A tryptophan set among arginines and a lysine marks this binding site on SdhE, an FAD assembly factor from Betaproteobacteria. The site is largely helical, and the binder is an antibody Fv. Every structure described here, and every gain, loss or tie, is a computational estimate rather than a measurement.

Target sequence: MGETPSHSLDAAASPLLDERALSKLHWRCRRGLLENDLFIEQFFTRFEPQLTQRHASGLLALMDLADNDLLDLLLRRREPEAPLDTEEVREVLGMLRQGGSGAATPSH

Starting design: VH: QVQLVQSGAEVKKPGASVKVSCKGSGYTFDDADIHWVRQAPGQRLEWIGEIDPDFDYKKYNQKFKGRVTLTVDISASTAYMELSSLRSEDTAVYYCARVDMAILGAFDIWGQGTLVTVSS VL: DVVMTQSPLSLPVTPGEPASISCRSSQSLQDSKGNIYFNWYLQKPGQSPQLLIYGASNRASGVPDRFSGSGSGTDFTLKISRVEAEDVGVYYCMQNNISPYTFGQGTKVEIK

Predicted complex (target, then binder):
Amino acid sequence: MGETPSHSLDAAASPLLDERALSKLHWRCRRGLLENDLFIEQFFTRFEPQLTQRHASGLLALMDLADNDLLDLLLRRREPEAPLDTEEVREVLGMLRQGGSGAATPSH
Amino acid sequence: QVQLVQSGAEVKKPGASVKVSCKGSGYTFDDADIHWVRQAPGQRLEWIGEIDPDFDYKKYNQKFKGRVTLTVDISASTAYMELSSLRSEDTAVYYCARVDMAILGAFDIWGQGTLVTVSS
Amino acid sequence: DVVMTQSPLSLPVTPGEPASISCRSSQSLQDSKGNIYFNWYLQKPGQSPQLLIYGASNRASGVPDRFSGSGSGTDFTLKISRVEAEDVGVYYCMQNNISPYTFGQGTKVEIK
Repeated sequence: MGETPSHSLDAAASPLLDERALSKLHWRCRRGLLENDLFIEQFFTRFEPQLTQRHASGLLALMDLADNDLLDLLLRRREPEAPLDTEEVREVLGMLRQGGSGAATPSH
Repeated sequence: QVQLVQSGAEVKKPGASVKVSCKGSGYTFDDADIHWVRQAPGQRLEWIGEIDPDFDYKKYNQKFKGRVTLTVDISASTAYMELSSLRSEDTAVYYCARVDMAILGAFDIWGQGTLVTVSS
Repeated sequence: DVVMTQSPLSLPVTPGEPASISCRSSQSLQDSKGNIYFNWYLQKPGQSPQLLIYGASNRASGVPDRFSGSGSGTDFTLKISRVEAEDVGVYYCMQNNISPYTFGQGTKVEIK
């Protein structure tokens, strides 16, 4: 859906995920397409200690996409549209794109 | 010791709904996801969907989307599968199963199965 | 959906003899880290399925060492080195790499 302002939920610090929750989250993010899986593994390597419930919510929404649709977002070929375009999704998509920056990043 | 115990057999008419329960014991219920699988007579096993008791996470086989609802009651250590708009081809044994990420998401414990018969 | 194809579908055996069941998937079941999301289950007569092999080659807890699994990519094999009477039932391969998770047709192992 579109963004819904939620003053206390969206702006407040979300609880950090504990080890069990991180393991479950990582499990749910595995993908059959190698490029997607590499982005996701770099994301967990870089950000795992700081992941929150809010991050998990946004990430799982992205994981409902087909592999090619997810890859298009990761490679910046498309941007999220309703109902996917939420603050949670935008935040984690930005984080995922950081882990994959380089060969796919437009330069010049 | 670790077990999943399912509710008893059901006989339903076409168009009705059925709700099958799956109670876990011998482990911390919200530590593991519950999956649902069915087996029609003489047919292969068919995955219905999964639910994480802890995270309000559900995923459904698209074949059943719109007709199946998975829920949990953590305080009762019980998962539920409700299938609506029943048809005769929904006659099957319905299983719940626990997954373990330490063994790569395999189904390590299965319920005893619940026969649902849909007949006019 | 990933199609899982078992061979043979019926396997009459003599106790003490080896048995072998193969399963092919329509897509690779291996992730970027080399983990393989392929399992074998046994459904004994009148019982629920029980896990035998996970990750293509790892025996589940309590499974006798006469059961072994192998394979990678799209081709997988379950072997029973010496079939015992208690091994009769229907063996199913299963993939849990790509949703929806899917099973093979089953291989009925029975004493001839």

Numbering runs sequentially along each chain, without a standard antibody scheme. Binder residues are labelled heavy or light; all others belong to the target.

In the starting model, acidic residues of CDR-H1 and CDR-H2 face target R20, K24 and R28. CDR-H3 meets the tryptophan, W27, while the light chain reaches R30, D37 and E41. Each candidate is built on, and compared with, the current lead, which at first is the starting design.

## Candidate 1

The substitutions are heavy D52->Q, heavy G105->I and light N96->Q. Heavy D52 lies against K24 and R28 and forms salt bridges with them, heavy G105 grazes W27, and the backbone of light N96 hydrogen-bonds to R30.

Owing to these substitutions, the complex is predicted to weaken, and they are dropped. No reliable pose emerges, but glutamine lacks the charge that heavy D52 offers its basic partners, a plausible cause.

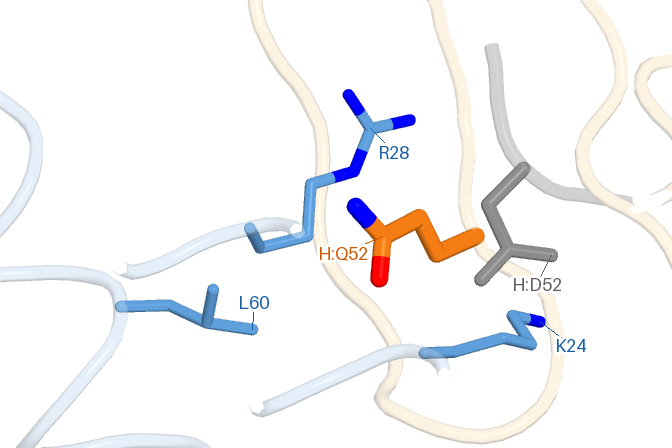
Heavy D52->Q beside target K24, R28 and L60, with the old side chain gray, the new one orange and target residues blue. Here and below, any dashes link polar atoms that lie close in one sampled model; a bond that most other predictions lack is treated as absent in the text.

## Candidate 2

Heavy D52->Q now comes with heavy L104->W and light S32->G. Heavy D52 pairs with K24 and R28, heavy L104 brushes W27, and light S32 hydrogen-bonds to target D37.

Versus the current lead, this variant is predicted to be a far weaker binder. Its placement is uncertain. The missing charge is again suspect, and the bulky tryptophan or flexible glycine may add to the cost.

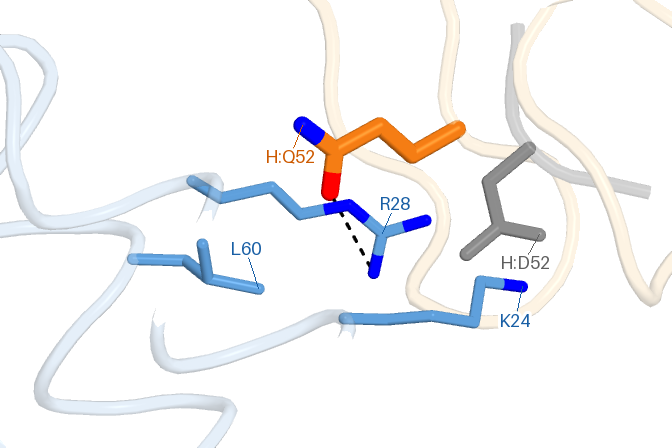
Heavy D52->Q with target K24, R28 and L60.

## Candidate 3

This candidate combines heavy D31->I, heavy V99->L and light Y37->Q. Heavy D31 forms a salt bridge with R20, heavy V99 has no lasting contact, and light Y37 rests against W27 and R30.

Our model suggests that these substitutions hardly affect recognition of the target, so the current lead stays. Heavy I31 packs against R20, heavy L99 reaches W27, and light Q37 retains only R30. The new packing may offset the loss of the salt bridge and of light S32's hydrogen bonds to target D37.

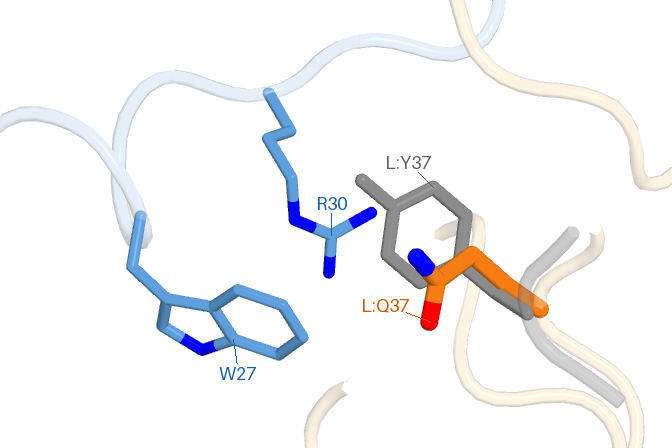
Light Y37->Q with target W27 and R30.

## Candidate 4

Next come heavy D52->E, heavy F55->I and light K33->T. Heavy D52 bridges K24 and R28, heavy F55 covers A21 and K24, and light K33 forms a salt bridge with E41.

According to the structural model, the combination decreases binding, and it yields no dependable contacts. Glutamate preserves the charge at heavy 52, so length may matter there, although either companion substitution could also be responsible.

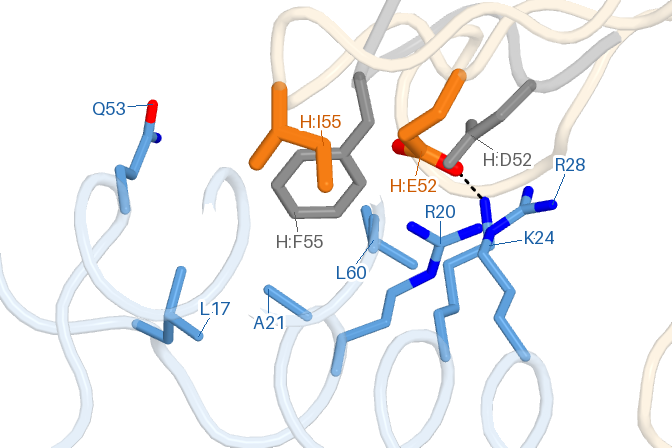
Heavy D52->E and heavy F55->I near target A21, K24 and R28.

## Candidate 5

The substitutions are heavy F55->T, heavy Y57->D and light K33->Y. Heavy F55 contacts A21 and K24, heavy Y57 lies on R28 and L60, and light K33 pairs with E41.

The thing to know about this set is that it greatly weakens the predicted interaction. The pose is unresolved. Replacing neighbouring aromatic rings with small polar groups probably strips packing from CDR-H2, and tyrosine cannot supply the lysine's charge.

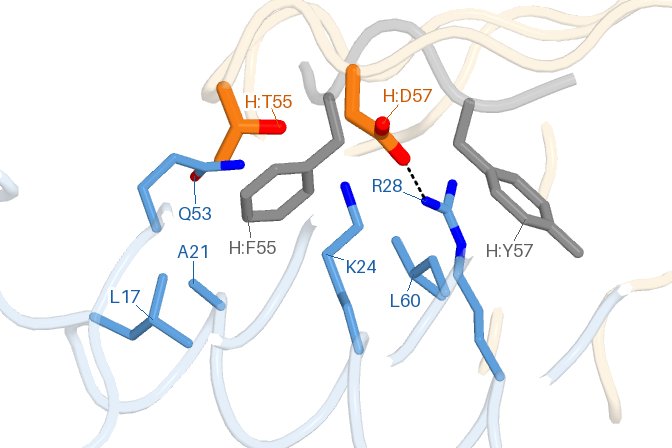
Heavy F55->T and heavy Y57->D near target A21, K24, R28 and L60.

## Candidate 6

Heavy Y57->I joins heavy L104->G and light S32->K. Heavy Y57 contacts R28 and L60, heavy L104 skims W27, and light S32 bonds to target D37.

Against the current lead, this candidate likely ties on computed binding. Heavy I57 keeps the tyrosine's partners, suggesting that a branched hydrocarbon can replace the ring. Light K32 turns to L34 and the backbone of G32. Elsewhere, heavy D33 gains a salt bridge to K24 and heavy E50 gains another to R28, perhaps balancing lost hydrogen bonds.

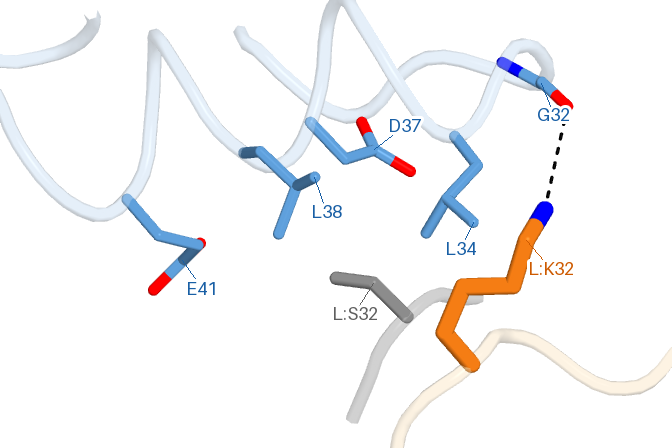
Light S32->K near target G32, L34 and D37.

## Candidate 7

This candidate carries heavy D31->Y, heavy L104->Q and heavy G105->W. Heavy D31 pairs with R20, while the other positions only graze W27.

With these substitutions, the modelled complex holds about as well as before. Heavy Y31 lies against R20, and heavy Q104 remains peripheral. Heavy W105 covers S23, K24 and W27, but heavy M101 loses those same contacts. A large side chain may thus displace a neighbour without adding to the interface.

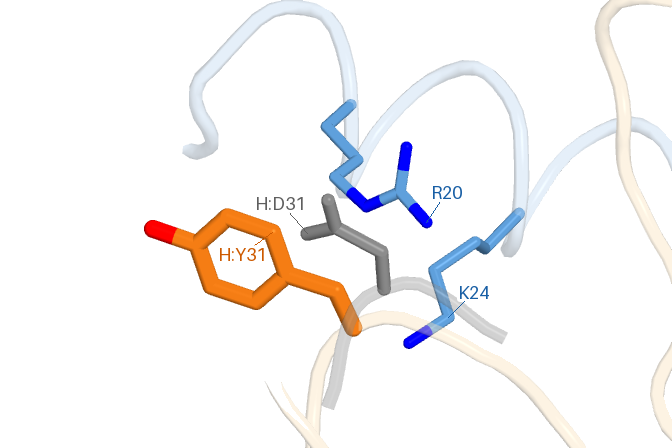
Heavy D31->Y with target R20 and K24.

## Candidate 8

The substitutions are heavy D33->Q, heavy F55->Q and light N96->W. Heavy D33 forms a salt bridge with R28, heavy F55 rests on A21 and K24, and light N96 bonds to R30 through its backbone.

Versus the current lead, this variant is expected to be much the weaker binder. Without a trustworthy pose, the causes are conjecture: R28 loses an acidic partner, and tryptophan may crowd the space near R30.

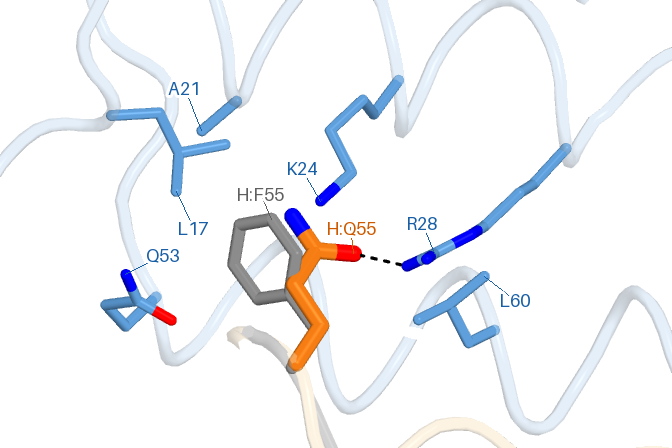
Heavy F55->Q near target A21, K24 and R28.

## Candidate 9

Heavy D33->E accompanies heavy Y57->I and heavy M101->L. Heavy D33 pairs with R28, heavy Y57 touches R28 and L60, and heavy M101 lies across S23, K24 and W27.

Our model suggests that the set leaves recognition essentially unchanged. Each new residue keeps its predecessor's contacts. Exchanging acid for acid and preserving hydrophobic surface apparently maintains the interface without improving it.

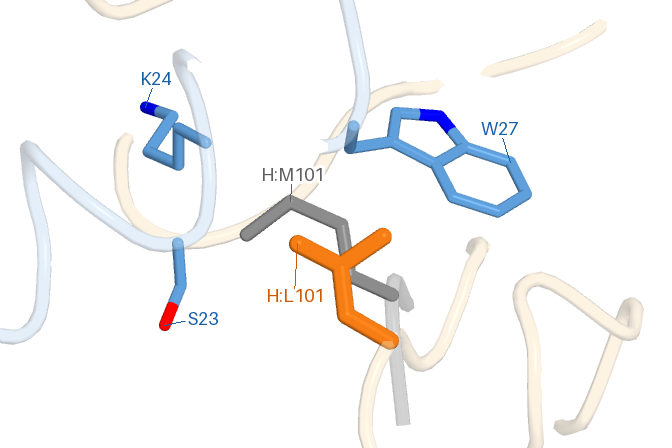
Heavy M101->L with target S23, K24 and W27.

## Candidate 10

Here the substitutions are heavy D30->K, heavy M101->E and light S32->Q. The heavy D30 backbone bonds to R20 and K24, heavy M101 covers S23, K24 and W27, and light S32 bonds to target D37.

According to the structural model, binding is about the same. Heavy K30 forms a salt bridge with D18. Heavy E101 pairs with R20 and hydrogen-bonds to S23 while still touching K24 and W27. However, heavy D54 loses R20 and light Q32 merely brushes L34, so gains and losses may cancel.

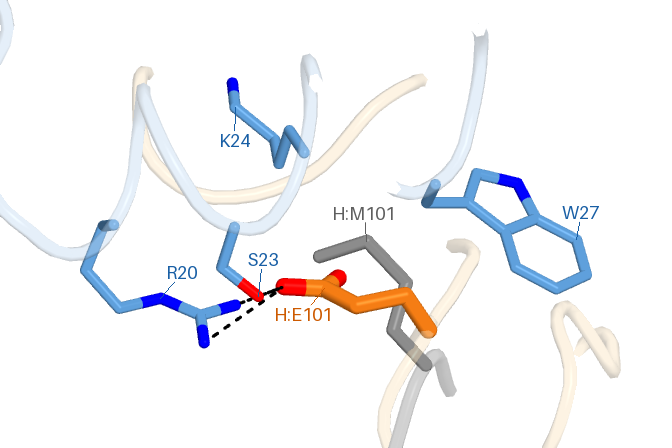
Heavy M101->E with target R20, S23, K24 and W27.

## Candidate 11

This candidate combines heavy D30->W, heavy F55->Q and light S32->H. Heavy D30 bonds to R20 and K24 by its backbone, heavy F55 contacts A21 and K24, and light S32 engages target D37.

The thing to know here is that the predicted interaction stays about as strong. Heavy W30 keeps the backbone bond to K24, heavy Q55 makes only glancing contact, and light H32 rests on E41. Since glutamine is tolerated at heavy 55 here, suspicion for candidate 8 shifts toward heavy D33->Q or light N96->W.

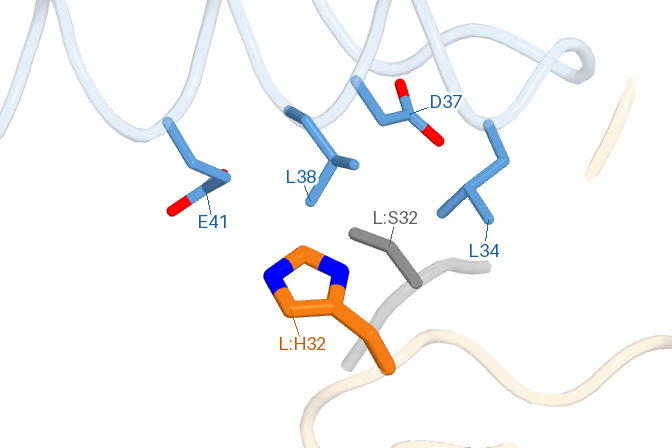
Light S32->H near target L34, D37 and E41.

## Candidate 12

Next are heavy D52->Y, heavy D54->S and light S32->R. Heavy D52 pairs with K24 and R28, heavy D54 pairs with R20, and light S32 hydrogen-bonds to target D37.

Against the current lead, this candidate likely loses on computed binding. The model settles on no clear arrangement. Removing acids opposite a basic helix is a reasonable explanation, consistent with the earlier losses involving heavy 52.

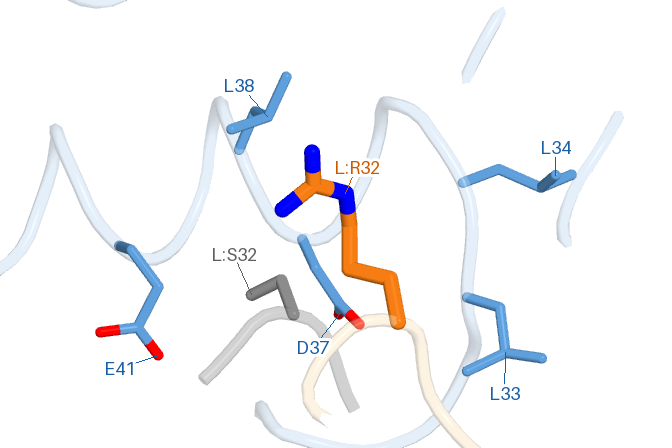
Light S32->R near target L34, D37 and E41.

## Candidate 13

The substitutions are heavy F55->E, heavy M101->N and light S32->F. Heavy F55 lies on A21 and K24, heavy M101 on S23, K24 and W27, and light S32 on target D37.

Owing to this combination, the modelled complex weakens, and its new contacts cannot be assigned. Each position has tolerated other substitutions, so the cost may come from reducing hydrophobic packing at heavy 55 and heavy 101 together.

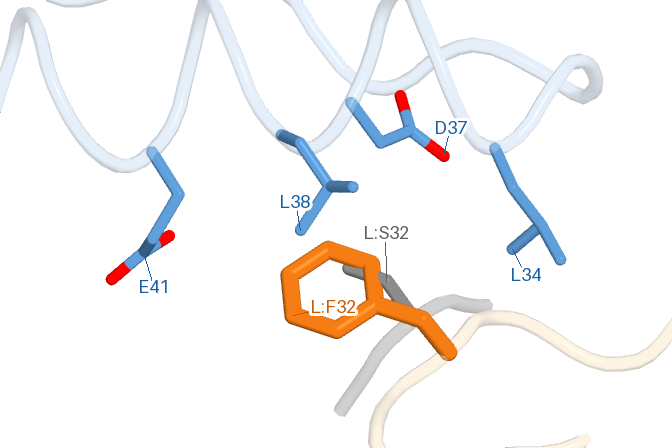
Light S32->F near target L34, D37 and L38.

## Candidate 14

Heavy D31->V joins light D31->L and light Y37->E. Heavy D31 pairs with R20, light D31 sits near the like-charged target D37, and light Y37 contacts W27 and R30.

Versus the current lead, this variant is predicted to be the stronger binder, and it takes over with all three substitutions. Light E37 forms a salt bridge with R30, light L31 packs against that arginine, and heavy V31 just grazes K24. Elsewhere, heavy E50 gains R28, heavy D54 reaches Q53 and heavy F55 meets L25, though some backbone hydrogen bonds disappear.

Relieving repulsion while giving R30 a countercharge probably helps. Candidate 3 also lost the repulsion but placed neutral glutamine at light 37 and only tied, which hints that the charge matters without isolating it.

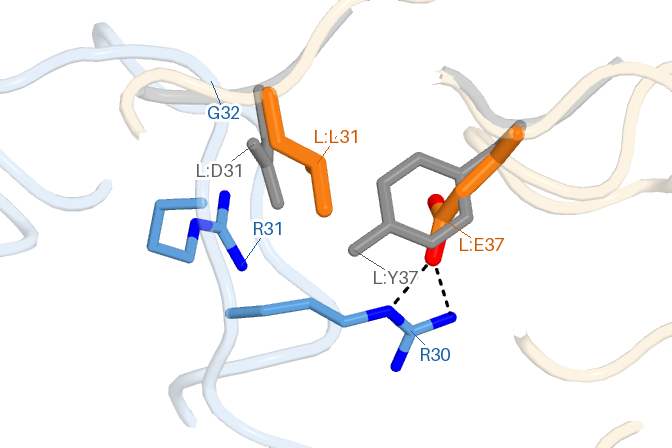
Light D31->L and light Y37->E near target R30, R31 and G32, with the old binder laid onto the new pose.

## Candidate 15

The current lead now receives heavy D54->N, light S32->D and light N96->I. In it, heavy D54 forms salt bridges with R20 and K24, light S32 engages R31, L34 and target D37, and light N96 scarcely reaches R30.

Our model suggests that these substitutions severely hinder recognition, and they are discarded. No credible pose results. Asparagine removes a charge facing the basic helix, and aspartate at light 32 may restore repulsion with target D37.

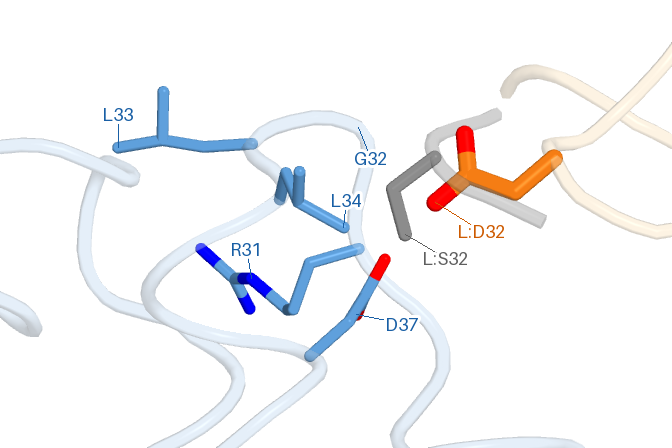
Light S32->D near target R31, L34 and D37.

## Candidate 16

The substitutions are heavy D54->E, heavy F55->L and heavy L104->G. Heavy D54 pairs with R20 and K24, heavy F55 occupies a patch including L17, A21, L25, A56 and L60, and heavy L104 brushes W27.

According to the structural model, the combination increases binding, and it becomes the current lead. Heavy E54 keeps the salt bridges, packs against A21 and hydrogen-bonds to its backbone, despite approaching the like-charged D18. Heavy L55 contacts K24, L25 and L60, with a backbone bond to Q53. Heavy G104 stays marginal, and heavy D33 gains a salt bridge to K24. A longer acid beside a smaller hydrophobe may fit this surface better, but their separate contributions are unknown.

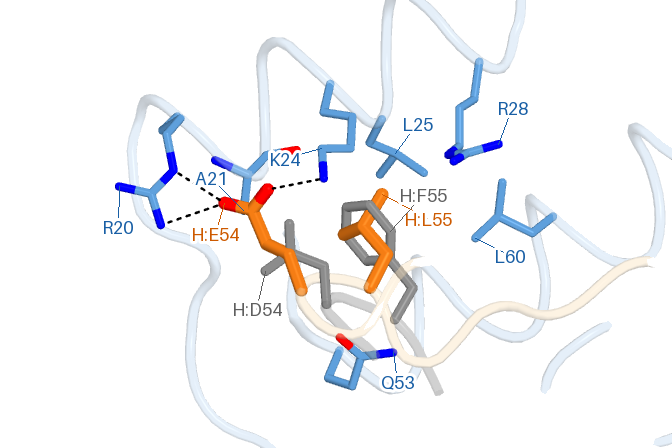
Heavy F55->L and heavy D54->E near target R20, A21, K24, L25, Q53 and L60.

## The resulting design

Candidate 16 is the best overall, with predicted binding far better than the starting design's. It carries heavy D31->V, light D31->L and light Y37->E from candidate 14, plus heavy D54->E, heavy F55->L and heavy L104->G.

Final design: VH: QVQLVQSGAEVKKPGASVKVSCKGSGYTFDVADIHWVRQAPGQRLEWIGEIDPELDYKKYNQKFKGRVTLTVDISASTAYMELSSLRSEDTAVYYCARVDMAIGGAFDIWGQGTLVTVSS VL: DVVMTQSPLSLPVTPGEPASISCRSSQSLQLSKGNIEFNWYLQKPGQSPQLLIYGASNRASGVPDRFSGSGSGTDFTLKISRVEAEDVGVYYCMQNNISPYTFGQGTKVEIK

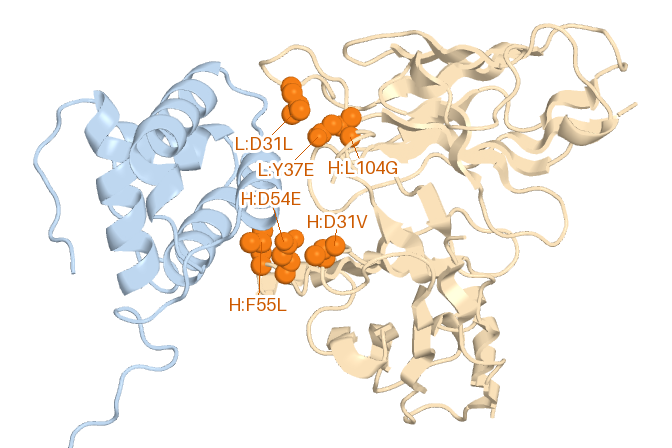
The whole final complex, with the target pale blue, the binder pale orange and side chains that differ from the start as orange spheres.

## What the target favors

The predictions favor acids facing target R20, K24 and R28, supplied by heavy D33, E50, D52 and E54. Glutamate is accommodated at heavy 33 and heavy 54, whereas every candidate that alters heavy D52 loses, even with glutamate. On the light chain, the favored arrangement meets R30 with an acid at light 37 and a hydrophobic residue at light 31, while light S32 bonds to target D37 and light K33 pairs with E41.

Around these charges, the models favor nonpolar packing: leucine at heavy 55 against L25 and L60, tyrosine or isoleucine at heavy 57 against R28 and L60, and methionine or leucine at heavy 101 against W27. Heavy 30, heavy 31 and heavy 104 appear more permissive.

Because substitutions always come in groups, these preferences remain inferences. The predictions argue against neutralizing heavy 33, 52 or 54, placing an acid near target D37, or making several packing positions polar at once.